# An antibody Fv on an FeS cluster biogenesis domain: reading the interface residue by residue

## The starting design and how it sits

The target was an FeS cluster biogenesis domain-containing protein from Lactobacillaceae, a family of proteins associated with iron-sulfur cluster assembly. The binder was an antibody Fv, with one heavy and one light variable domain. Residues are numbered sequentially along each chain shown, not by an antibody scheme.

Target sequence: MKITITDAAKSKIKNRLNGEYKLLLNFDDGVGNYSDVGSCAIGISFDLLAVKPEDNDPAFDDSLDSDLGPIYIKGYSKSYLDQGLKLDVNYNELVLKGDAGMLDGNVALKDER

Starting binder, heavy then light: VH: QVQLQESGPGLVAPSQSLSITCTVSGFSLKSYNINWVRQPPGKGLEWLGMIRASGSTAYNSALKSRLSISKDNSKSQVFLKMNSLHTDDTARYYCARQLLSFLLYWGQGTTLTVSS VL: DIVLTQSPASLSASVGETVTITCRASGNISVDLAWYQQKQGKSPQLLVYYVDRLKDGVPSRFSGSGSGTQYSLKINSLQPDDFGSYYCQHGDFNSVTFGGGTKLEIK

The two are predicted to dock like this:
Amino acid sequence: MKITITDAAKSKIKNRLNGEYKLLLNFDDGVGNYSDVGSCAIGISFDLLAVKPEDNDPAFDDSLDSDLGPIYIKGYSKSYLDQGLKLDVNYNELVLKGDAGMLDGNVALKDER
Amino acid sequence: QVQLQESGPGLVAPSQSLSITCTVSGFSLKSYNINWVRQPPGKGLEWLGMIRASGSTAYNSALKSRLSISKDNSKSQVFLKMNSLHTDDTARYYCARQLLSFLLYWGQGTTLTVSS
Amino acid sequence: DIVLTQSPASLSASVGETVTITCRASGNISVDLAWYQQKQGKSPQLLVYYVDRLKDGVPSRFSGSGSGTQYSLKINSLQPDDFGSYYCQHGDFNSVTFGGGTKLEIK
């Protein structure tokens, strides 16, 4: 599965994050090291996380192919992802889109290193 | 500790086929893209292709008809195959692990000489 | 496919001088531009990534810059250990491409 990252999104990611990292697209459902159980009660939400290249969270067992190499995901979160995935910027926020339209209008970019 | 090690036949006759193996350690091939790069003697770096964590591939368009990259995740091995060799394929061959869009960890490389 | 045209192909300079190597892209590239140093007989090593970000441990006398189609690597106060070859690189989903290289010789 592929995700397109626009030039605007790449620039935002670069400008927010220093140093070395790998990227996770986190379905915020209370599973894994980067989700609180209470936060997922309000619906479907995604974060983009920077973690250390050597970090390993077993919940992130699949990946999306991208210009920035693999973006790691919880494999079961594919059921909430659409064809034609795109990470873009709208009103200075990261947004996640698919072929059917907006999937998340506010993808938080978090440095979890 | 992240390591990559290339191994190959060293010397091959023209028109034959090449197989070079990249053996990796310290990480899973399920998690990272691996790229192949070659360097002819005294010349620059030429990208050959990649195999992604997903198993999908991409190739240098000028060489695509002759190249095949595959991997065995359980053996921690990536394979470069090239058909119809000619003397211009004489080079040092590297495998490299990708971080973002950049090649951070490189093997030492292995030399291939194509000569009759 | 993006083509990177690197110049000069070779360069001689004295210790203490400042040198600049250029890399021109055949089309606009985003932030995915890197520079590698290769010493004779060794594998390439990442020096600069994201146009202007030094890899950890690289001396601050190295700097990258550029945007659009024009990019540069600058080495201030050249040291004997800086001789070797330098390559720019761009990568995307479908490809990785390198510049032709610059051989830096220290007088």
């Amino acid at each position: 599965m592929k995700i397109t990252i626009t030039d605007a999104a790449k620039s935002k990611i670069k400008n927010r994050l220093n140093g070395e990292y790998k990227l996770l697209l986190n379905f915020d459902d209370g599973v894994g090291n980067y989700s609180d159980v209470g936060s997922c009660a309000i619906g479907i939400s995604f974060d983009l996380l920077a973690v250390k290249p050597e970090d390993n969270d077993p919940a992130f067992d699949d990946s999306l192919d991208s210009d920035l190499g693999p973006i790691y995901i919880k494999g079961y979160s594919k059921s909430y992802l659409d064809q034609g995935l795109k990470l873009d910027v709208n009103y200075n926020e990261l947004v996640l889109k698919g072929d059917a339209g907006m999937l998340d209008g506010n993808v938080a970019l978090k440095d979890e290193r | 500790q992240v390591q990559l090690q290339e191994s190959g036949p060293g010397l091959v006759a023209p028109s034959q086929s090449l197989s070079i193996t990249c053996t990796v350690s310290g990480f899973s091939l399920k998690s990272y893209n691996i790229n192949w790069v070659r360097q002819p003697p005294g010349k620059g770096l030429e990208w050959l292709g990649m195999i992604r964590a997903s198993g999908s591939t991409a190739y240098n368009s000028a060489l695509k008809s002759r190249l095949s990259i595959s991997k065995d995740n359980s053996k921690s091995q990536v394979f470069l195959k090239m058909n119809s060799l000619h003397t211009d394929d004489t080079a040092r061959y590297y495998c490299a692990r990708q971080l973002l869009s950049f090649l951070l960890y490189w093997g030492q490389g292995t030399t291939l000489t194509v000569s009759s | 496919d993006i083509v990177l045209t690197q110049s000069p192909a070779s360069l001689s300079a004295s210790v203490g001088e400042t040198v600049t190597i250029t890399c021109r892209a055949s089309g606009n590239i985003s932030v995915d531009l890197a520079w590698y140093q290769q010493k004779q007989g060794k594998s390439p090593q990442l020096l600069v990534y994201y146009v202007d970000r030094l890899k950890d441990g690289v001396p601050s006398r190295f700097s990258g810059s550029g945007s659009g189609t024009q990019y540069s690597l600058k080495i201030n106060s050249l040291q004997p250990d800086d001789f070797g070859s330098y390559y720019c690189q761009h990568g995307d989903f479908n490809s990785v491409t390198f510049g032709g290289g610059t051989k830096l010789e220290i007088k």

The light chain sat over a helix of the target carrying D7, K10 and K14. Light D32 formed a salt bridge with target K10, and light D52 formed one with target K14. Light Y50 packed on target K14 and Y21, while light R53 reached the loop at L17 and N18. The heavy chain covered the other side: S54 and S56 hydrogen-bonded to target D65, A53 packed on target P70, and Y32 hydrogen-bonded to the backbone of target P53. In CDR-H3, heavy L99 lay against target E20 and P53, and heavy L100 against target Y21.

Structures and outcomes alike were computed, not measured: each effect came from comparing how a structure prediction model rated the interfaces. Whether any of these designs really binds is unknown. Each variant was built on the baseline, meaning the best design so far.

## The light chain over the lysine helix

With Y to F at light position 50, binding was predicted to go up, and the variant became the new baseline. Light Y50 had packed on target K14 and Y21 and hydrogen-bonded to Y21. F50 gave up that hydrogen bond but still packed on K14, now together with target L68, and its backbone hydrogen bond to K14 remained. A likely reason is that a purely nonpolar ring suits the greasy L68 better than a phenol does.

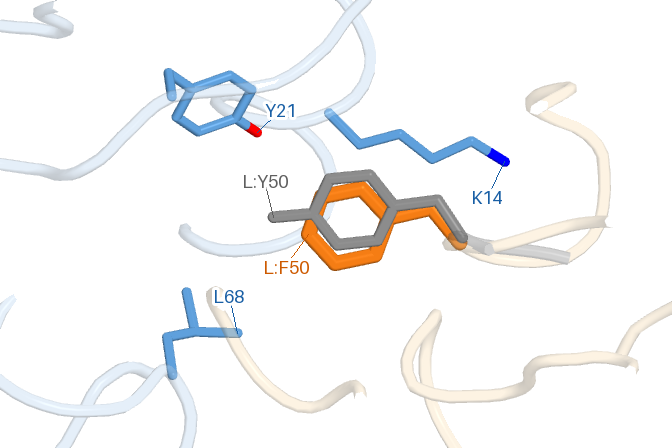
Light Y50F beside target K14, Y21 and L68, with the old side chain in gray, the new one in orange and the target's residues in blue. Each close-up shows one of several predicted models, with close polar atoms joined by dashes; only those that persist from model to model count as bonds in the text.

The next variant combined D to R at light position 32 with D to N at light position 52. Predicted affinity for the target worsened greatly, and the baseline stayed as it was. Before the change, light D32 paired with target K10 and light D52 with target K14. The model gave no trustworthy placement for the variant, so there are no new contacts to read. Arginine would bring positive charge towards a lysine, which probably hurt, but the two replacements came together and their shares cannot be separated.

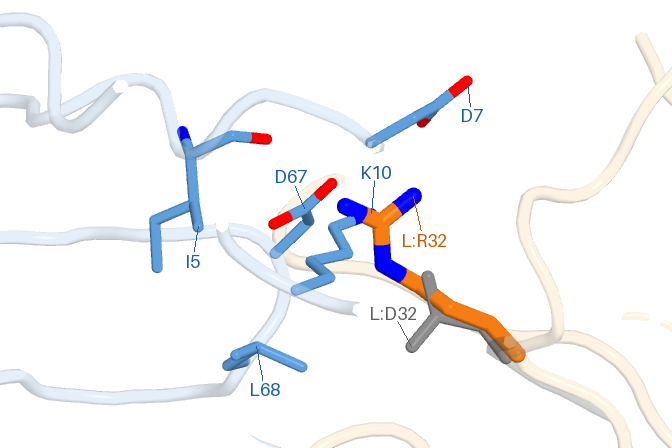
Light D32R laid onto the baseline's pose, near target I5, D7, K10, D67 and L68.

## CDR-H3 against the Y21 and L68 surface

With L to F at heavy position 100 and V to I at light position 31 in place, the binder was predicted to underperform the baseline, which was kept. Heavy L100 had packed on target Y21 and L23. F100 held Y21, exchanged L23 for L68, and gained a backbone-to-backbone hydrogen bond with target G69. Light I31 kept the same lysine neighbors, K10 and K14, that V31 had. Elsewhere, heavy L99 lost its packing on target P53, and light Y49 lost its packing on G19. The bulkier phenylalanine may have disturbed these neighbors, though the paired changes leave that open.

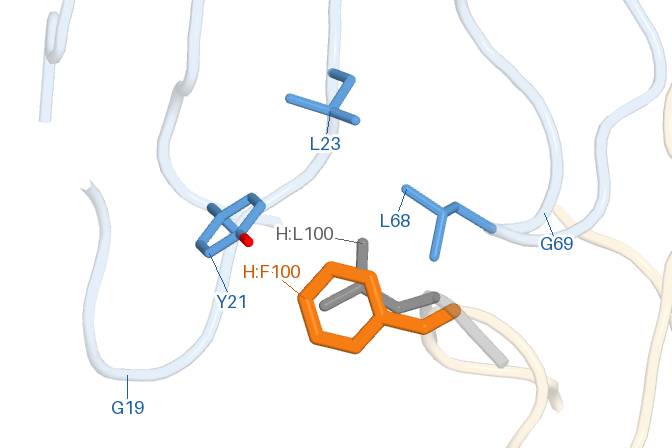
Heavy L100F with target G19, Y21, L23, L68 and G69.

For S to P at heavy position 101 with Y to K at light position 49, predicted affinity stood far below that of the baseline, which did not change. Heavy S101 had only grazed target D67 and L68. Light Y49, a framework residue, had packed on target G19 and hydrogen-bonded to its backbone. No reliable pose emerged for the variant. Lysine lacks the aromatic ring that lay on G19, and proline restricts the backbone of a loop; either could be to blame, and nothing here tells them apart.

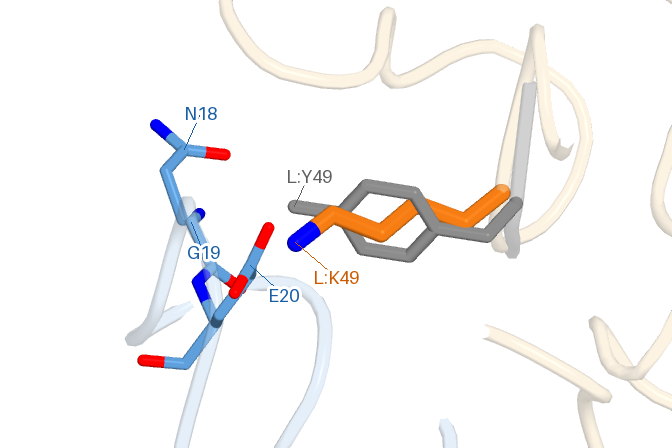
Light Y49K laid onto the baseline's pose, near target N18, G19 and E20.

## Light position 53, heavy position 33 and the K10 contact

The computed result for N to D at heavy position 33 together with R to N at light position 53 was tighter binding to the target, and both replacements were carried forward. Heavy position 33 made only marginal contact with target G69 and P70 before and after. Light R53 had hydrogen-bonded to target N18 and to the backbone of K14, but its positive charge also sat close to that of K14. N53 touched K14, L17 and N18 only lightly. Relief of the charge repulsion is a plausible reason, although the gain belongs to the pair as tested.

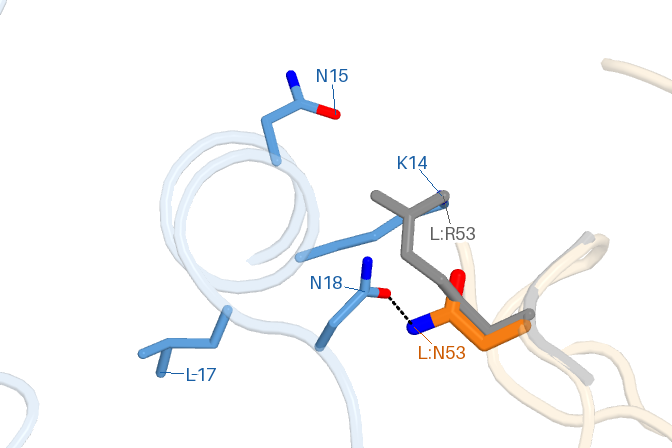
Light R53N with target K14, N15, L17 and N18.

Once D to Y at light position 32 was adopted, the binder was predicted to hold the target much more loosely, so the baseline stood. Light D32 had packed on target K10 and formed a salt bridge with it, while lying near the like charge of target D67. Y32 had no dependable pose. Tyrosine carries no negative charge to offer K10, and that loss is the simplest inference. Here the change was made alone, so the drop can be assigned to this position.

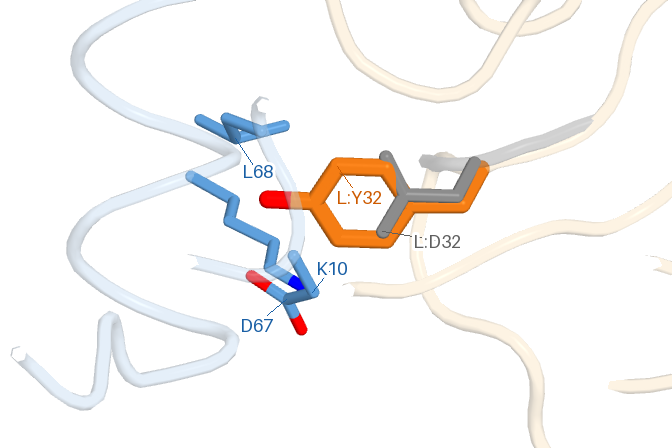
Light D32Y laid onto the baseline's pose, near target K10, D67 and L68.

## The E20 loop and the outer edge of the heavy chain

With L to W at heavy position 99, binding was predicted to go up, and W99 joined the baseline. Heavy L99 had packed on target E20 and P53. W99 instead covered target G19, E20 and Y21, and its side chain hydrogen-bonded to the backbone of Y21. Around it, heavy R97 gained a salt bridge with target E20, and heavy L104 came to pack on E20 as well. The large aromatic side chain, which can also hydrogen-bond, probably suited this loop better than leucine's smaller one.

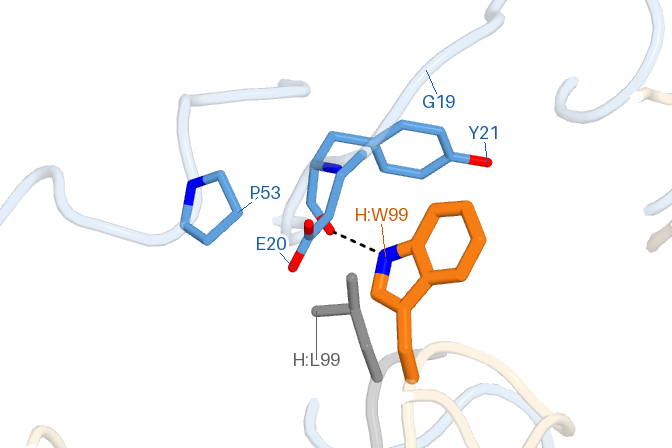
Heavy L99W with target G19, E20, Y21 and P53.

The next variant paired Y to L at heavy position 32 with L to F at heavy position 104. Predicted affinity worsened greatly, and the baseline was retained. Heavy Y32 had hydrogen-bonded to the backbone of target P53, which L32 merely brushed. F104 packed on target G19 as well as E20. The whole pose moved, and the heavy chain lost the S31 backbone hydrogen bond to target Y72, R52's packing on D65 and A53's packing on P70. That wider loss fits the outcome, but does not show which replacement caused it.

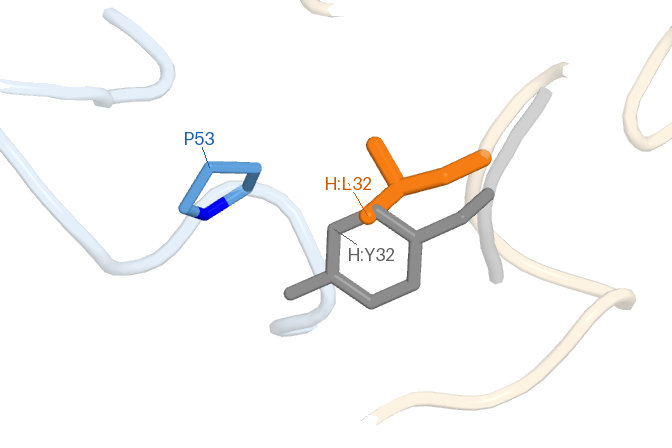
Heavy Y32L beside target P53, with the old binder laid onto the new pose.

## Light CDR-L1 and CDR-L2 at D7 and K14

With S to M at light position 30 in place, the binder was predicted to match the baseline, and the replacement was not kept. Light S30 had packed on target D7 and hydrogen-bonded to it. M30 kept the packing only, and light D32 now lay near D7's like charge. Methionine's larger nonpolar surface may have offset the lost hydrogen bond.

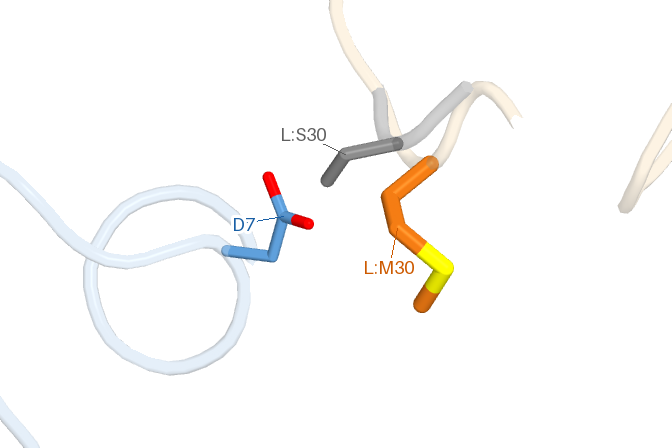
Light S30M with target D7.

For D to S at light position 52, predicted affinity stood level with that of the baseline, which was left unchanged. Light D52 had formed a salt bridge with target K14; S52 formed a hydrogen bond to the same lysine. Light N53 also gained a hydrogen bond to K14's backbone. A polar contact with K14 survived, which may be why losing the charge cost so little.

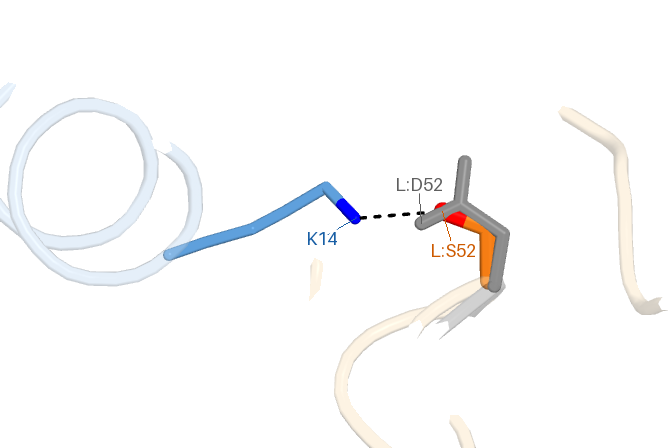
Light D52S with target K14.

## Heavy CDR-H1 and the middle of CDR-H3

The computed result for S to D at heavy position 31 was essentially unaltered binding, and S31 stayed. It had packed on target Y72 and hydrogen-bonded to it through its backbone. D31 lost the packing but kept the hydrogen bond, as a contact made by the backbone can outlast a change of side chain.

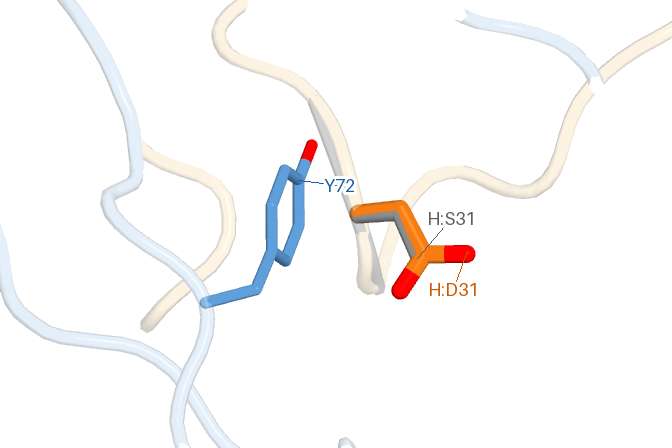
Heavy S31D with target Y72.

Once L to Y at heavy position 100 was adopted, the binder was predicted to hold the target far more loosely, and the baseline kept L100. That leucine had packed on target Y21 and L68 and shared a backbone-to-backbone hydrogen bond with G69. Y100 kept the packing and added a hydrogen bond to Y21, but the G69 bond was gone. Heavy W99 also lost its packing on Y21, and light F50 its backbone hydrogen bond to K14. The larger, more polar side chain probably fitted poorly among these neighbors.

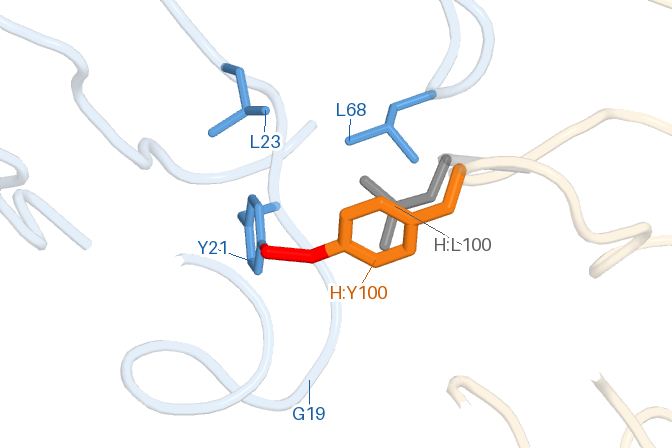
Heavy L100Y with target G19, Y21, L23 and L68.

With S to D at heavy position 31 and S to F at heavy position 101 together, binding was predicted to go down sharply, and neither was kept. Heavy S101 had only skimmed target D67 and L68, and the variant had no pose worth interpreting. Since S31D alone had been neutral, suspicion falls on F101, whose bulk may not fit there, or on the combination.

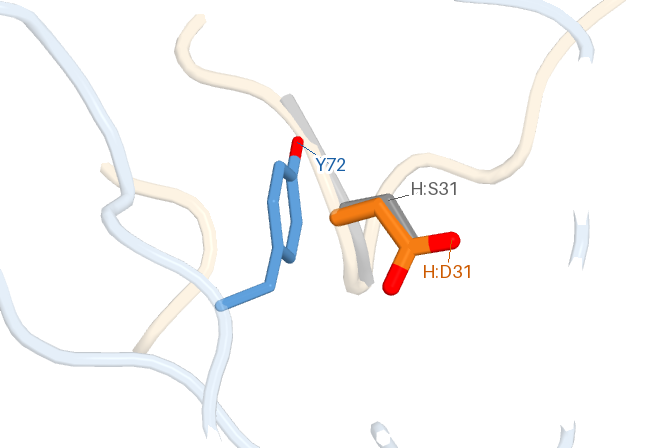
Heavy S31D laid onto the baseline's pose, near target Y72.

## Heavy position 32 and light position 53

With Y to I at heavy position 32, predicted affinity was maintained, and the baseline did not move. Heavy Y32's hydrogen bond to the backbone of target P53 disappeared, and I32 only brushed P70. Heavy R97 lost its salt bridge with target E20, and heavy Y105 its packing there. The contacts do not explain why such losses cost nothing.

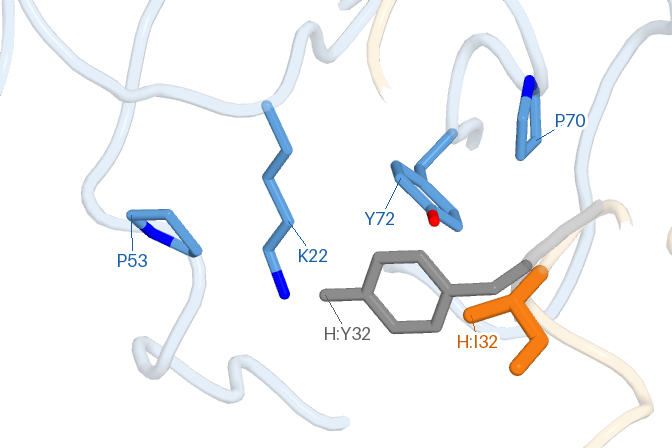
Heavy Y32I with target K22, P53, P70 and Y72.

With N to S at light position 53 in place, the binder was predicted to match the baseline, and N53 stayed. N53 had hydrogen-bonded to target K14, whereas S53 made only slight contact with K14 and N18. Both side chains are small, polar and uncharged, which may be all this spot needs.

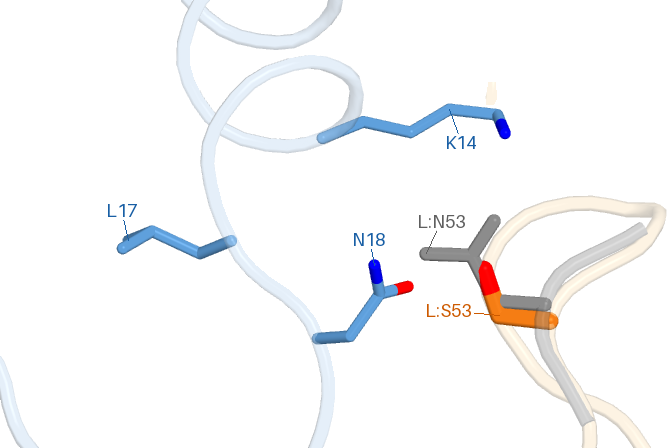
Light N53S with target K14, L17 and N18.

## Heavy position 99 on the G19–Y21 loop

For W to K at heavy position 99, predicted affinity stood far below that of the baseline, which kept its tryptophan. W99 had packed on target G19, E20 and Y21 and hydrogen-bonded to the backbone of Y21. K99 came with no credible pose. Lysine could in principle attract E20, but it has no aromatic surface to replace what was removed, a probable reason for the drop.

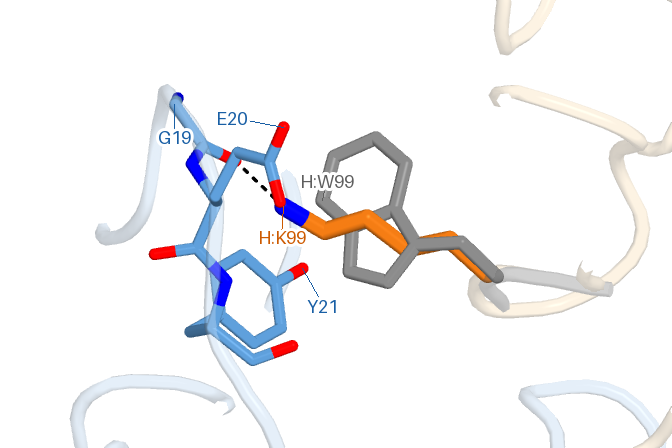
Heavy W99K laid near target G19, E20 and Y21.

The computed result for W to F at heavy position 99 was weaker binding to the target, so W99 remained. F99 still packed on target E20 and Y21, but lost G19 and the hydrogen bond to Y21's backbone. Light F93 gained a backbone hydrogen bond to target D67, which evidently did not compensate. Phenylalanine is aromatic but smaller, and it cannot make the side-chain hydrogen bond; that probably accounts for the loss.

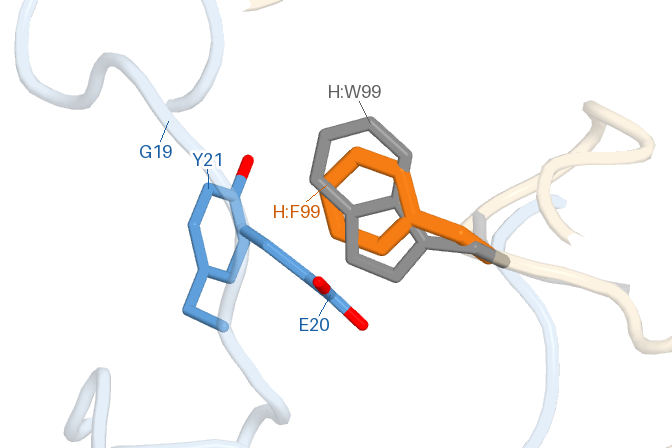
Heavy W99F with target G19, E20 and Y21.

## The final design

The overall best was the baseline carrying light Y50F, heavy N33D, light R53N and heavy L99W. Its binding was predicted to be far better than the starting design's.

Final binder, heavy then light: VH: QVQLQESGPGLVAPSQSLSITCTVSGFSLKSYDINWVRQPPGKGLEWLGMIRASGSTAYNSALKSRLSISKDNSKSQVFLKMNSLHTDDTARYYCARQWLSFLLYWGQGTTLTVSS VL: DIVLTQSPASLSASVGETVTITCRASGNISVDLAWYQQKQGKSPQLLVYFVDNLKDGVPSRFSGSGSGTQYSLKINSLQPDDFGSYYCQHGDFNSVTFGGGTKLEIK

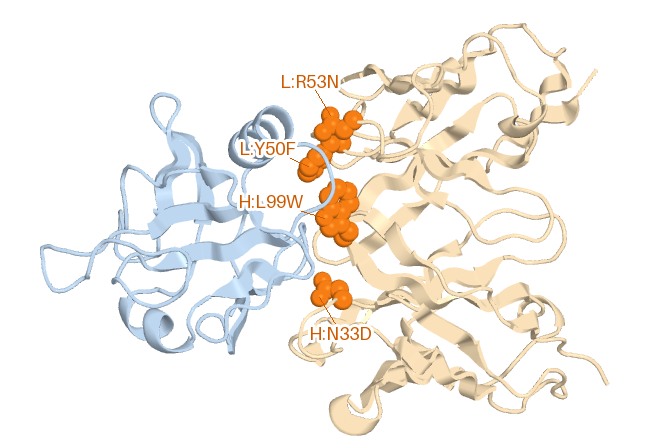
The whole final complex, with the target in pale blue, the binder in pale orange and the side chains that differ from the start as orange spheres.

## What this target wants from a binder

The predictions favor a large aromatic side chain at heavy position 99, over target G19, E20 and Y21. Tryptophan did better than leucine, phenylalanine or lysine, probably by joining broad packing to a hydrogen bond. Beside it, heavy position 100 favors leucine against target Y21 and L68: tyrosine was much worse alone, and phenylalanine was worse alongside a second change.

On the helix, the predictions favor keeping an acid at light position 32 for target K10. Light position 52 is more tolerant, since serine served as well as aspartate near K14. Light position 50 favors phenylalanine over tyrosine, and light position 53 seems content with a small, neutral, polar residue. Arginine there is best avoided near K14, though that advice rests on a paired change.

Heavy positions 31 and 32 and light position 30 each accepted a replacement without predicted gain or loss, so they offer room for variation but little evident leverage. Bulk or proline at heavy position 101 and lysine at light position 49 are poor bets, with the caution that each was tested only in company. The broad lesson is to match the helix's lysines with acidic or neutral polar groups, and to cover the G19–Y21 loop and L68 with well-fitted nonpolar and aromatic surface.